The target is a DDE-type integrase/transposase/recombinase from the Bacteroidota/Chlorobiota group.

Target sequence: MWATDITYIPMKNGFMYLMAIIDLYSRYVVHWSVSNSMEAEWCTKVFKEAVERQGAPKILNTDQGSQFTSEVFSKAVLAHSQLSMDGKGRATDNAFIERLWRTVKYEKVYLEPPTDGVHLYHILHSFFDEYNHKRRHNSIEDDRPKDRYFSCNPPRNNQVRAA

Starting minibinder: MSKYEKYLKEYLKELEKPAKSLKEYLELADKEFDKLVDFLKKNPAEDPEEDKEVMRLFKEAMKNEGQIFIDFLKRLKKQ

Structure prediction before any mutation:
């Protein structure tokens, strides 16, 4: 099951939006993107790119934000996956992605506010690479996200150890 | 005021308590966030309308926490 959400990123001047898609089992960040706007088309593109790179999840979990309830987004998801926006426990599933937001903000963004979108992208690229491939998490038996994710989703060309 | 709103207000109040260092603040914030996640697990929403409200309150609290941390950093820099 994947979860997705959008957060505000405070910049030196203004804000940008960060969308990430996380695999709830492994904590692996499947895909992420930054944008100046929170449009449904952007969210749809991010999901489609994640599916193209990693294959589709059985379930995508979202909140009920207008960008996720839009026809363009929901149709794109339902072409590949089940879309979950209702039912018990969604707040706890979303807590994992909120913990990700807190981690990136406390460790990077709040300490050194990004000056522009290029600077933000560089910060996030480095952060998510370290998060996925080097950081261990007690909540997943002290594994790295890549270890748990790729044990269930083996890479096709066996290049998992590239630094 | 719902139990979720009450809990989230107390969560934010804990983070407003004075901390002497960045390390002390981060340890408190992680501890309180773990308690918050445990509270949400033990108190699942009963219907879709309550779940929507819980999500709204939770996201609002996370935004307010960010401002609390920014204000804390400003106070540390003045020292």
């Amino acid at each position: 099951m994947w979860a997705t959400d959008i957060t505000y990123i405070p910049m030196k001047n203004g804000f940008m939006y960060l969308m990430a898609i996380i695999d709830l089992y492994s904590r692996y960040v499947v895909h992420w993107s930054v944008s100046n706007s929170m449009e449904a088309e952007w969210c749809t593109k991010v999901f489609k790119e994640a599916v193209e790179r990693q294959g589709a999840p059985k379930i995508l979990n979202t909140d009920q934000g207008s960008q996720f309830t839009s026809e363009v987004f929901s149709k794109a998801v339902l072409a590949h996956s089940q879309l979950s926006m209702d039912g018990k426990g969604r707040a706890t599933d979303n807590a994992f992605i909120e913990r990700l937001w807190r981690t990136v903000k406390y460790e990077k963004v709040y300490l050194e506010p990004p000056t522009d979108g290029v600077h933000l992208y560089h910060i996030l690229h480095s952060f998510f690479d370290e998060y996925n491939h080097k950081r261990r998490h007690n909540s997943i038996e002290d594994d790295r996200p890549k270890d748990r994710y790729f044990s269930c989703n083996p890479p096709r060309n066996n290049q998992v150890r590239a630094a | 005021m719902s139990k979720y709103e009450k809990y989230l207000k107390e969560y934010l109040k804990e983070l407003e308590k004075p901390a002497k260092s960045l390390k002390e603040y981060l340890e408190l914030a992680d501890k309180e966030f773990d308690k918050l996640v445990d509270f949400l697990k033990k108190n699942p929403a009963e219907d879709p309308e309550e779940d929507k409200e819980v999500m709204r309150l939770f996201k609002e609290a996370m935004k307010n926490e960010g401002q609390i941390f920014i204000d804390f950093l400003k106070r540390l820099k003045k020292q």

All structures and effects on binding described here are computed predictions, not laboratory measurements.

The first mutant, Leu22Tyr with Glu65Tyr, points to a large predicted loss of affinity against the starting baseline. The binder's Glu65 had formed a salt bridge with target Arg102 and a hydrogen bond with target Tyr106, while its Leu22 grazed target Leu111. The mutant cannot be placed reliably on the target, perhaps because of the lost charge or added bulk.

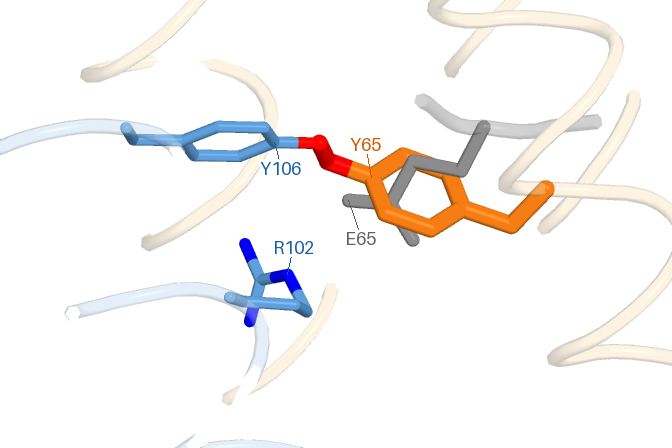
Glu65Tyr beside target Arg102 and Tyr106, with the old side chain gray, the new one orange and target residues blue. Only one of the repeated predictions is pictured each time, with dashes for its possible hydrogen bonds; the discussion ignores those that don't recur across predictions.

Here the binder carries Phe33Tyr and Met55Gln, and roughly matches the baseline in predicted binding. Its Tyr33 hydrogen-bonds to the backbone of target Ala95, and its Gln55 to target Asn94. Some packing disappears, along with binder Asp51's salt bridge to target Arg90, so gains and losses may cancel. Neither mutation is kept.

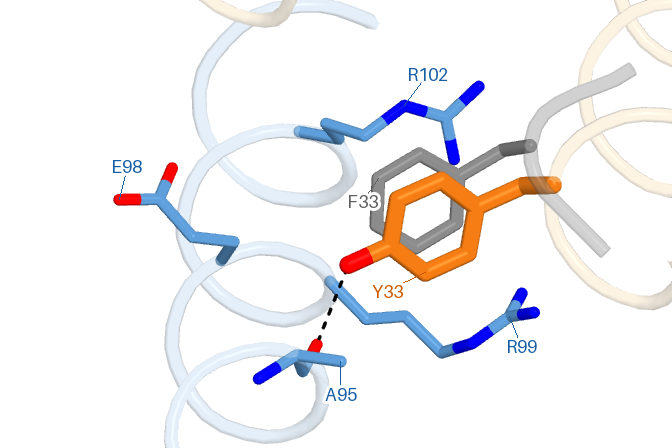
Phe33Tyr among target Ala95, Glu98, Arg99 and Arg102.

As a result of Phe33Leu, Asp51Trp, Lys59Glu and Glu65Gly, predicted affinity falls sharply, and no dependable bound arrangement emerges. Three of the replaced residues made salt bridges: Asp51 to target Arg90, Lys59 to target Asp5 and Asp63, and Glu65 to target Arg102. Disrupting so many charge pairs is a plausible cause.

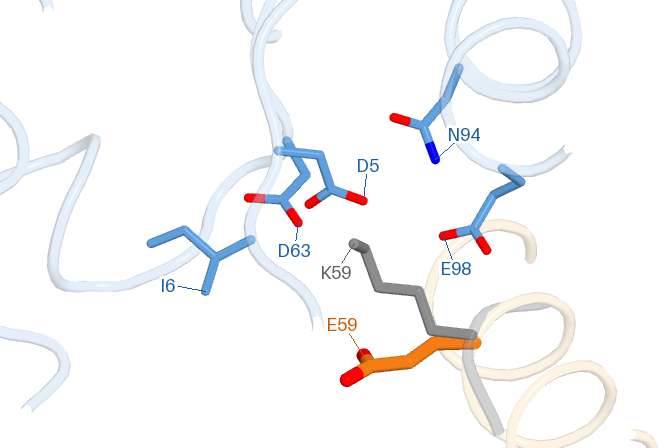
Lys59Glu overlaid on the baseline pose, near target Asp5 and Asp63.

For Asn64Lys with Gly66Glu, the prediction is an affinity gain. Binder position 64 makes no steady contact before or after. Gly66, lacking a side chain, only brushed target Tyr110, whereas Glu66 rests against that ring, hydrogen-bonds to it and forms a salt bridge with target Lys105. These contacts suggest an explanation, though neither mutation is tested alone. Both enter the baseline.

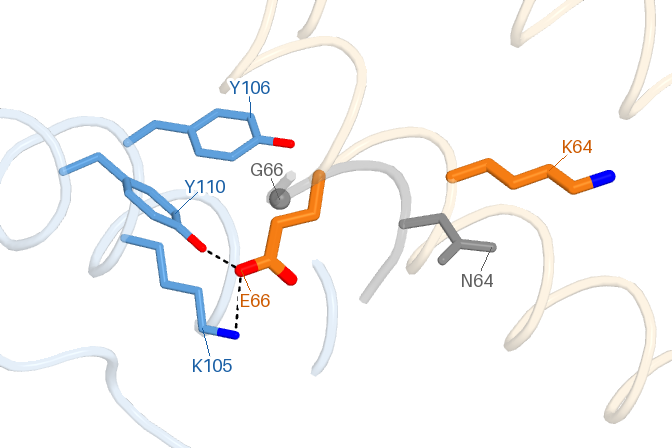
Gly66Glu and Asn64Lys with target Lys105, Tyr106 and Tyr110.

The mutant carrying Leu26Val and Phe69Leu falls far short of this new baseline in modelled binding. Both smaller side chains still meet target Tyr106, and Leu69 still meets target Tyr110. However, binder Ile70 loses target Tyr110, and binder Leu73 loses target Leu111, suggesting that shrinking these residues loosens the surrounding hydrophobic patch.

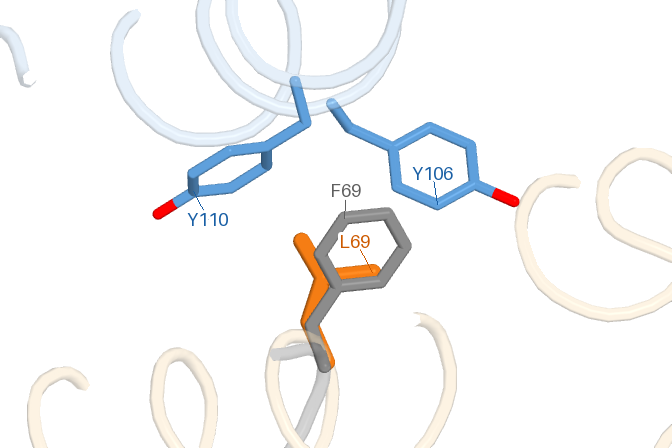
Phe69Leu beside target Tyr106 and Tyr110.

With Leu40Gln and Glu65Arg, expected affinity decreases. Gln40 sits more snugly against target Ala91 and Thr92, while Arg65 trades the salt bridge with target Arg102 for one with target Glu98. Binder Asp30 also loses its bridge to target Arg99. A positive charge may be unwelcome beside these arginines, even when it finds a partner.

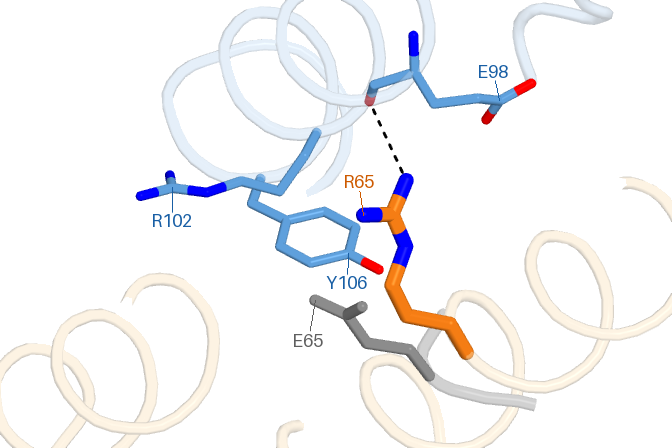
Glu65Arg among target Glu98, Arg102 and Tyr106.

Leu40Ala with Met62Val is flagged for a predicted affinity loss. Ala40 gives up a faint contact with target Ala91, and Val62 scarcely reaches target Glu98, against which the longer methionine lay. Binder Phe58 also loses target Asn94. Shorter side chains probably leave the interface less well filled.

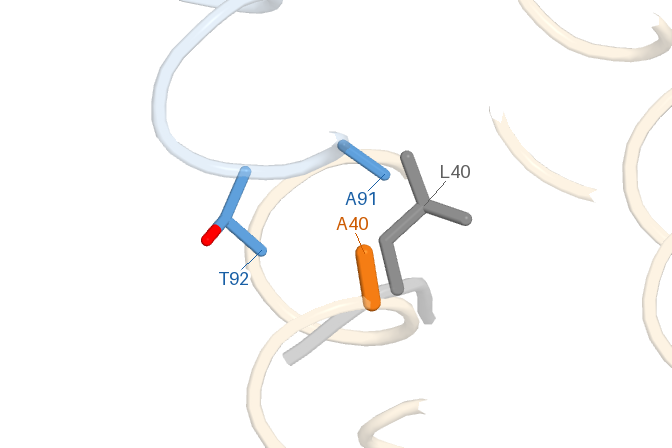
Leu40Ala near target Ala91 and Thr92.

Next is the binder carrying Phe33Ala, Leu40Met, Asp51Glu and Leu73Phe, predicted to bind far more weakly than the baseline. Met40 and Glu51 add packing and hydrogen bonds between target Gly87 and Thr92. Yet Ala33 loses target Ala95 and Arg102, and Phe73 loses target Tyr110. The additions apparently cannot repay the lost packing.

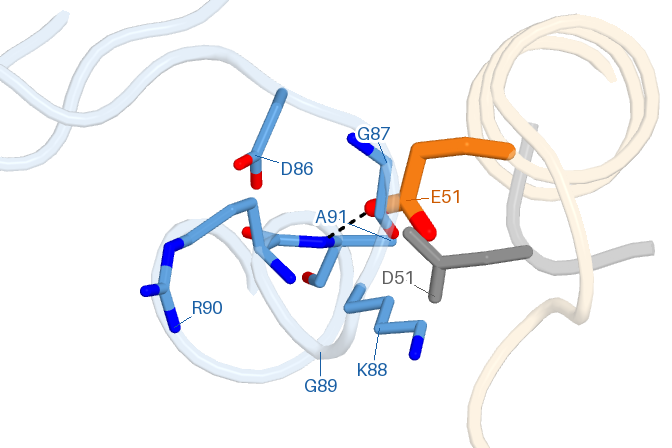
Asp51Glu along target residues Asp86 to Ala91.

Following Leu40Asn and Phe69Tyr, computed affinity drops steeply. Asn40 only skims target Thr92, and Tyr69 keeps target Tyr106 but loses Tyr110. The binder's Leu22, Leu26 and Phe33 each lose a contact too. The added hydroxyl may fit poorly in the hydrophobic patch, although Asn40 could share the blame.

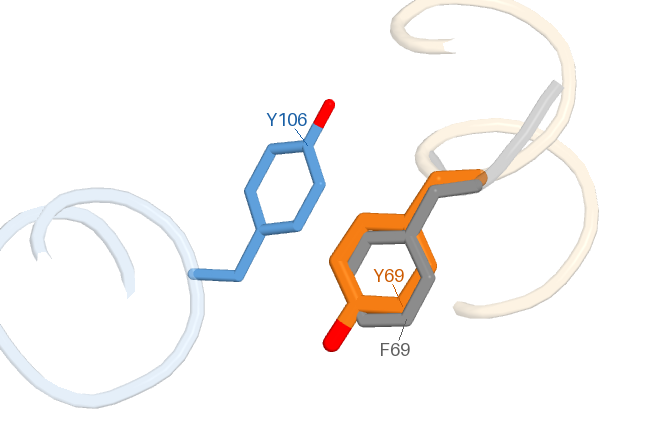
Phe69Tyr beside target Tyr106, with the old binder overlaid on the new pose.

The forecast for Phe33Met, Val37Ile, Met55Asn and Phe58Leu is a gain in affinity. Met33 keeps contact with target Arg99 and Arg102, Ile37 reaches target Phe96, and Leu58 retains phenylalanine's partners. Asn55 exchanges packing for a hydrogen bond with target Asn94, and binder Tyr11 gains one with target Arg102. The group may simply fit better, with no single mutation separable, and all four are carried forward.

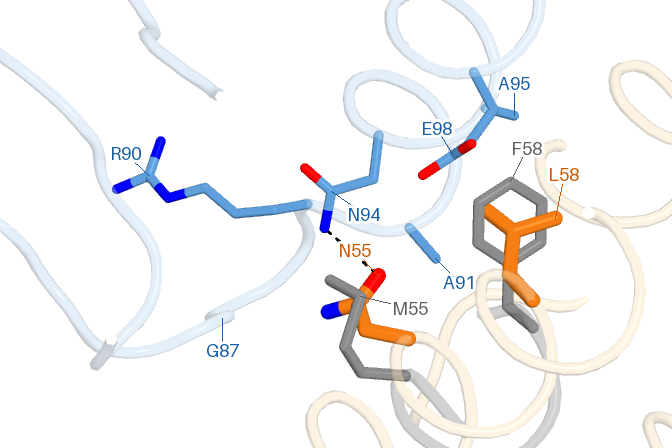
Phe58Leu and Met55Asn near target Arg90, Ala91, Asn94, Ala95 and Glu98.

Carrying Asp30Trp and Glu65Arg, the binder is predicted to underperform the updated baseline badly, and finds no convincing placement. Its Asp30 had paired with target Arg99, and its Glu65 with target Arg102. Replacing both acids, one with a like charge to those arginines, likely turns attraction into repulsion.

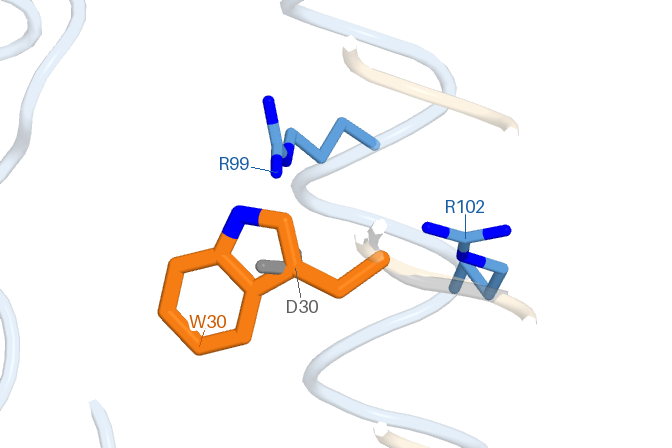
Asp30Trp superimposed on the baseline pose, beside target Arg99 and Arg102.

As a result of Ala29Arg, Ile37Phe, Leu40Phe and Asp51Lys, modelled affinity plunges. In the baseline, these positions meet target Arg102, Phe96, Ala91 and the Gly87 to Arg90 loop, respectively. Crowding and extra positive charge are reasonable suspects, but the mutant's placement is too uncertain to tell.

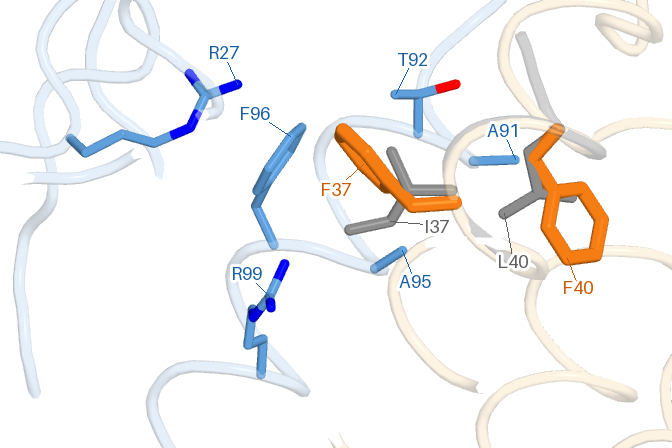
Ile37Phe and Leu40Phe overlaid on the baseline pose, near target Ala91, Thr92, Ala95 and Phe96.

Asp51Asn with Glu65Asp registers a predicted affinity gain. Neutral Asn51 holds only the backbone of target Gly89, which binder Asn55 now also hydrogen-bonds. The shorter Asp65 keeps the salt bridge to target Arg102 and the hydrogen bonds to target Tyr106. Binder Lys59 loses its bridge to target Asp5, so the contacts do not clearly explain the gain. Both mutations join the baseline.

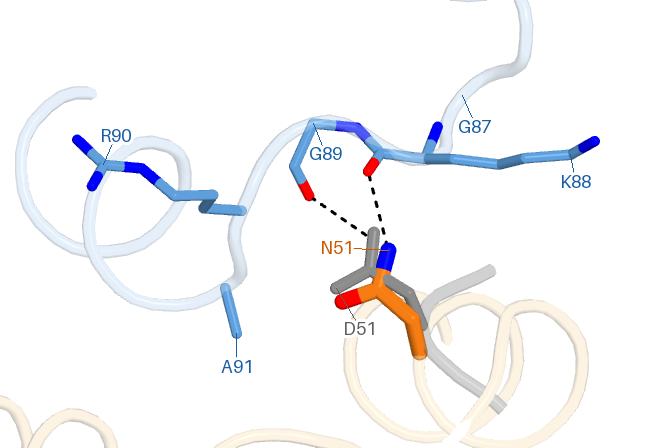
Asp51Asn along target residues Gly87 to Ala91.

Here the binder bears Leu58Ile and Glu66Met, and trails that baseline in predicted binding. Ile58 loses target Asn94. Met66 still leans on target Tyr110, but gives up the carboxylate's bonds to target Tyr8, Lys105 and Tyr110, suggesting that packing alone serves this site less well.

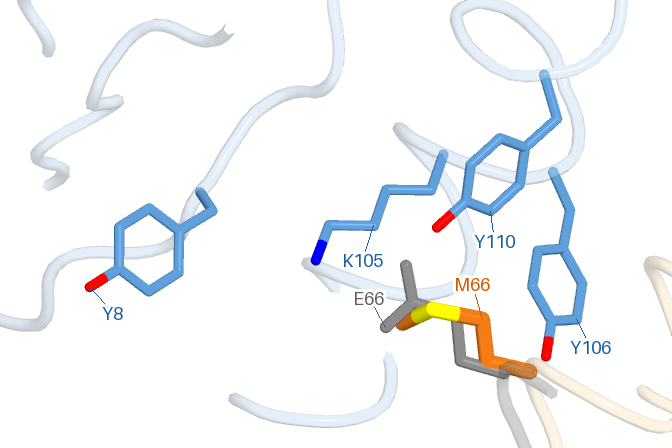
Glu66Met among target Tyr8, Lys105, Tyr106 and Tyr110.

With Met33Leu and Asn55Glu, computed affinity declines. Leu33 keeps methionine's partners. Glu55 still hydrogen-bonds to target Asn94 but no longer to the backbone of Gly87 and Gly89, and binder Asn51 also releases target Gly89. A looser hold on this loop may be responsible, as may binder Lys41 approaching the like-charged target Arg27.

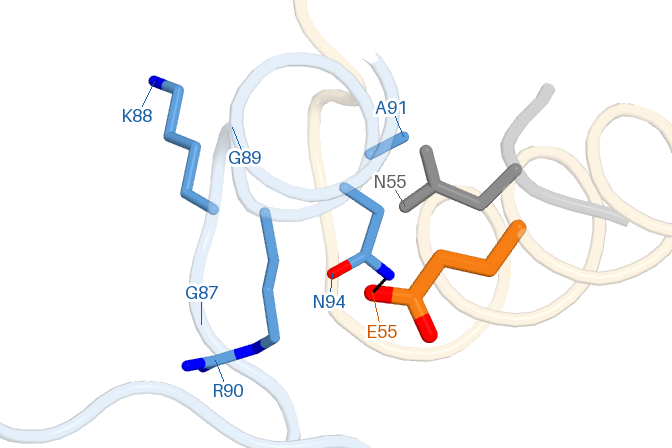
Asn55Glu near target Gly87, Gly89, Arg90 and Asn94.

For Asn51His with Met62Thr, the prediction is an affinity loss. His51 keeps the bond to target Gly89 and adds contact with target Lys88, but Thr62 no longer reaches target Arg102. Binder Asn55 loses target Gly89, while binder Leu58 shifts from target Asn94 and Ala95 to Ala91, hinting at a poorer fit along the helix.

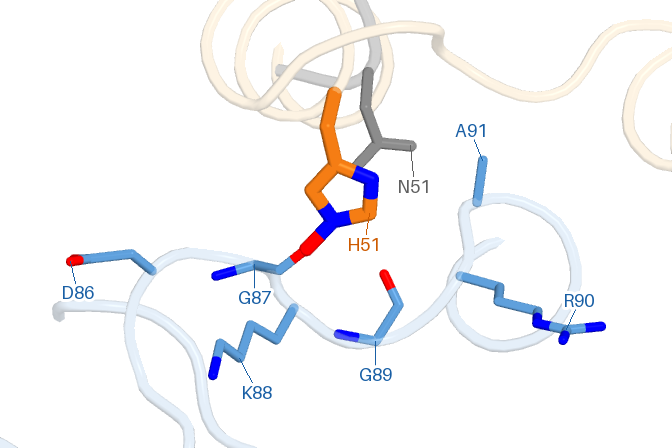
Asn51His along target residues Asp86 to Ala91.

The best design is therefore the baseline reached with Asp51Asn and Glu65Asp, which also carries Phe33Met, Val37Ile, Met55Asn, Phe58Leu, Asn64Lys and Gly66Glu. It is predicted to bind far better than the start, with a confidently modelled interface.

Final sequence: MSKYEKYLKEYLKELEKPAKSLKEYLELADKEMDKLIDFLKKNPAEDPEENKEVNRLLKEAMKKDEQIFIDFLKRLKKQ

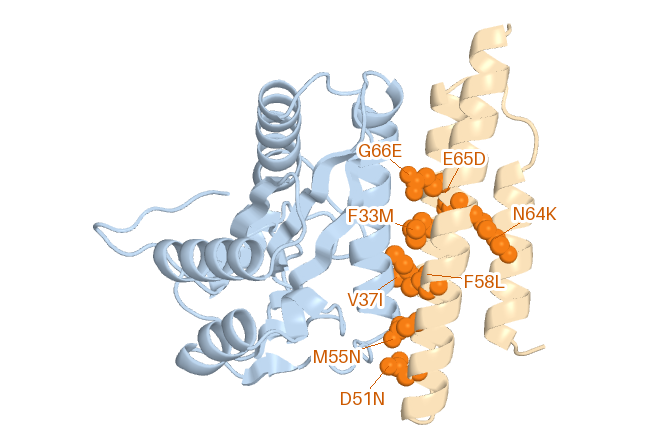
The final complex, with the target pale blue, the binder pale orange and side chains changed from the start as orange spheres.

Against this target, the predictions favor acids facing its basic residues: binder Asp30 and Asp34 at target Arg99, binder Asp65 at target Arg102, and binder Glu66 at target Lys105 and the nearby tyrosines. They also favor short amides at binder positions 51 and 55, able to hydrogen-bond to the target backbone around Gly89.

For packing, they favor long, flexible methionines at binder positions 33 and 62, leucines at 40 and 58, and a hydrophobic cluster of Leu22, Leu26, Phe69, Ile70 and Leu73 over target Tyr106, Tyr110 and Leu111. Since mutations always come in groups, each preference is an inference. The changes to avoid appear to be removing the acid at 65 or 66, replacing Phe69, shortening 40 or 62, and buying new contacts at the cost of established packing.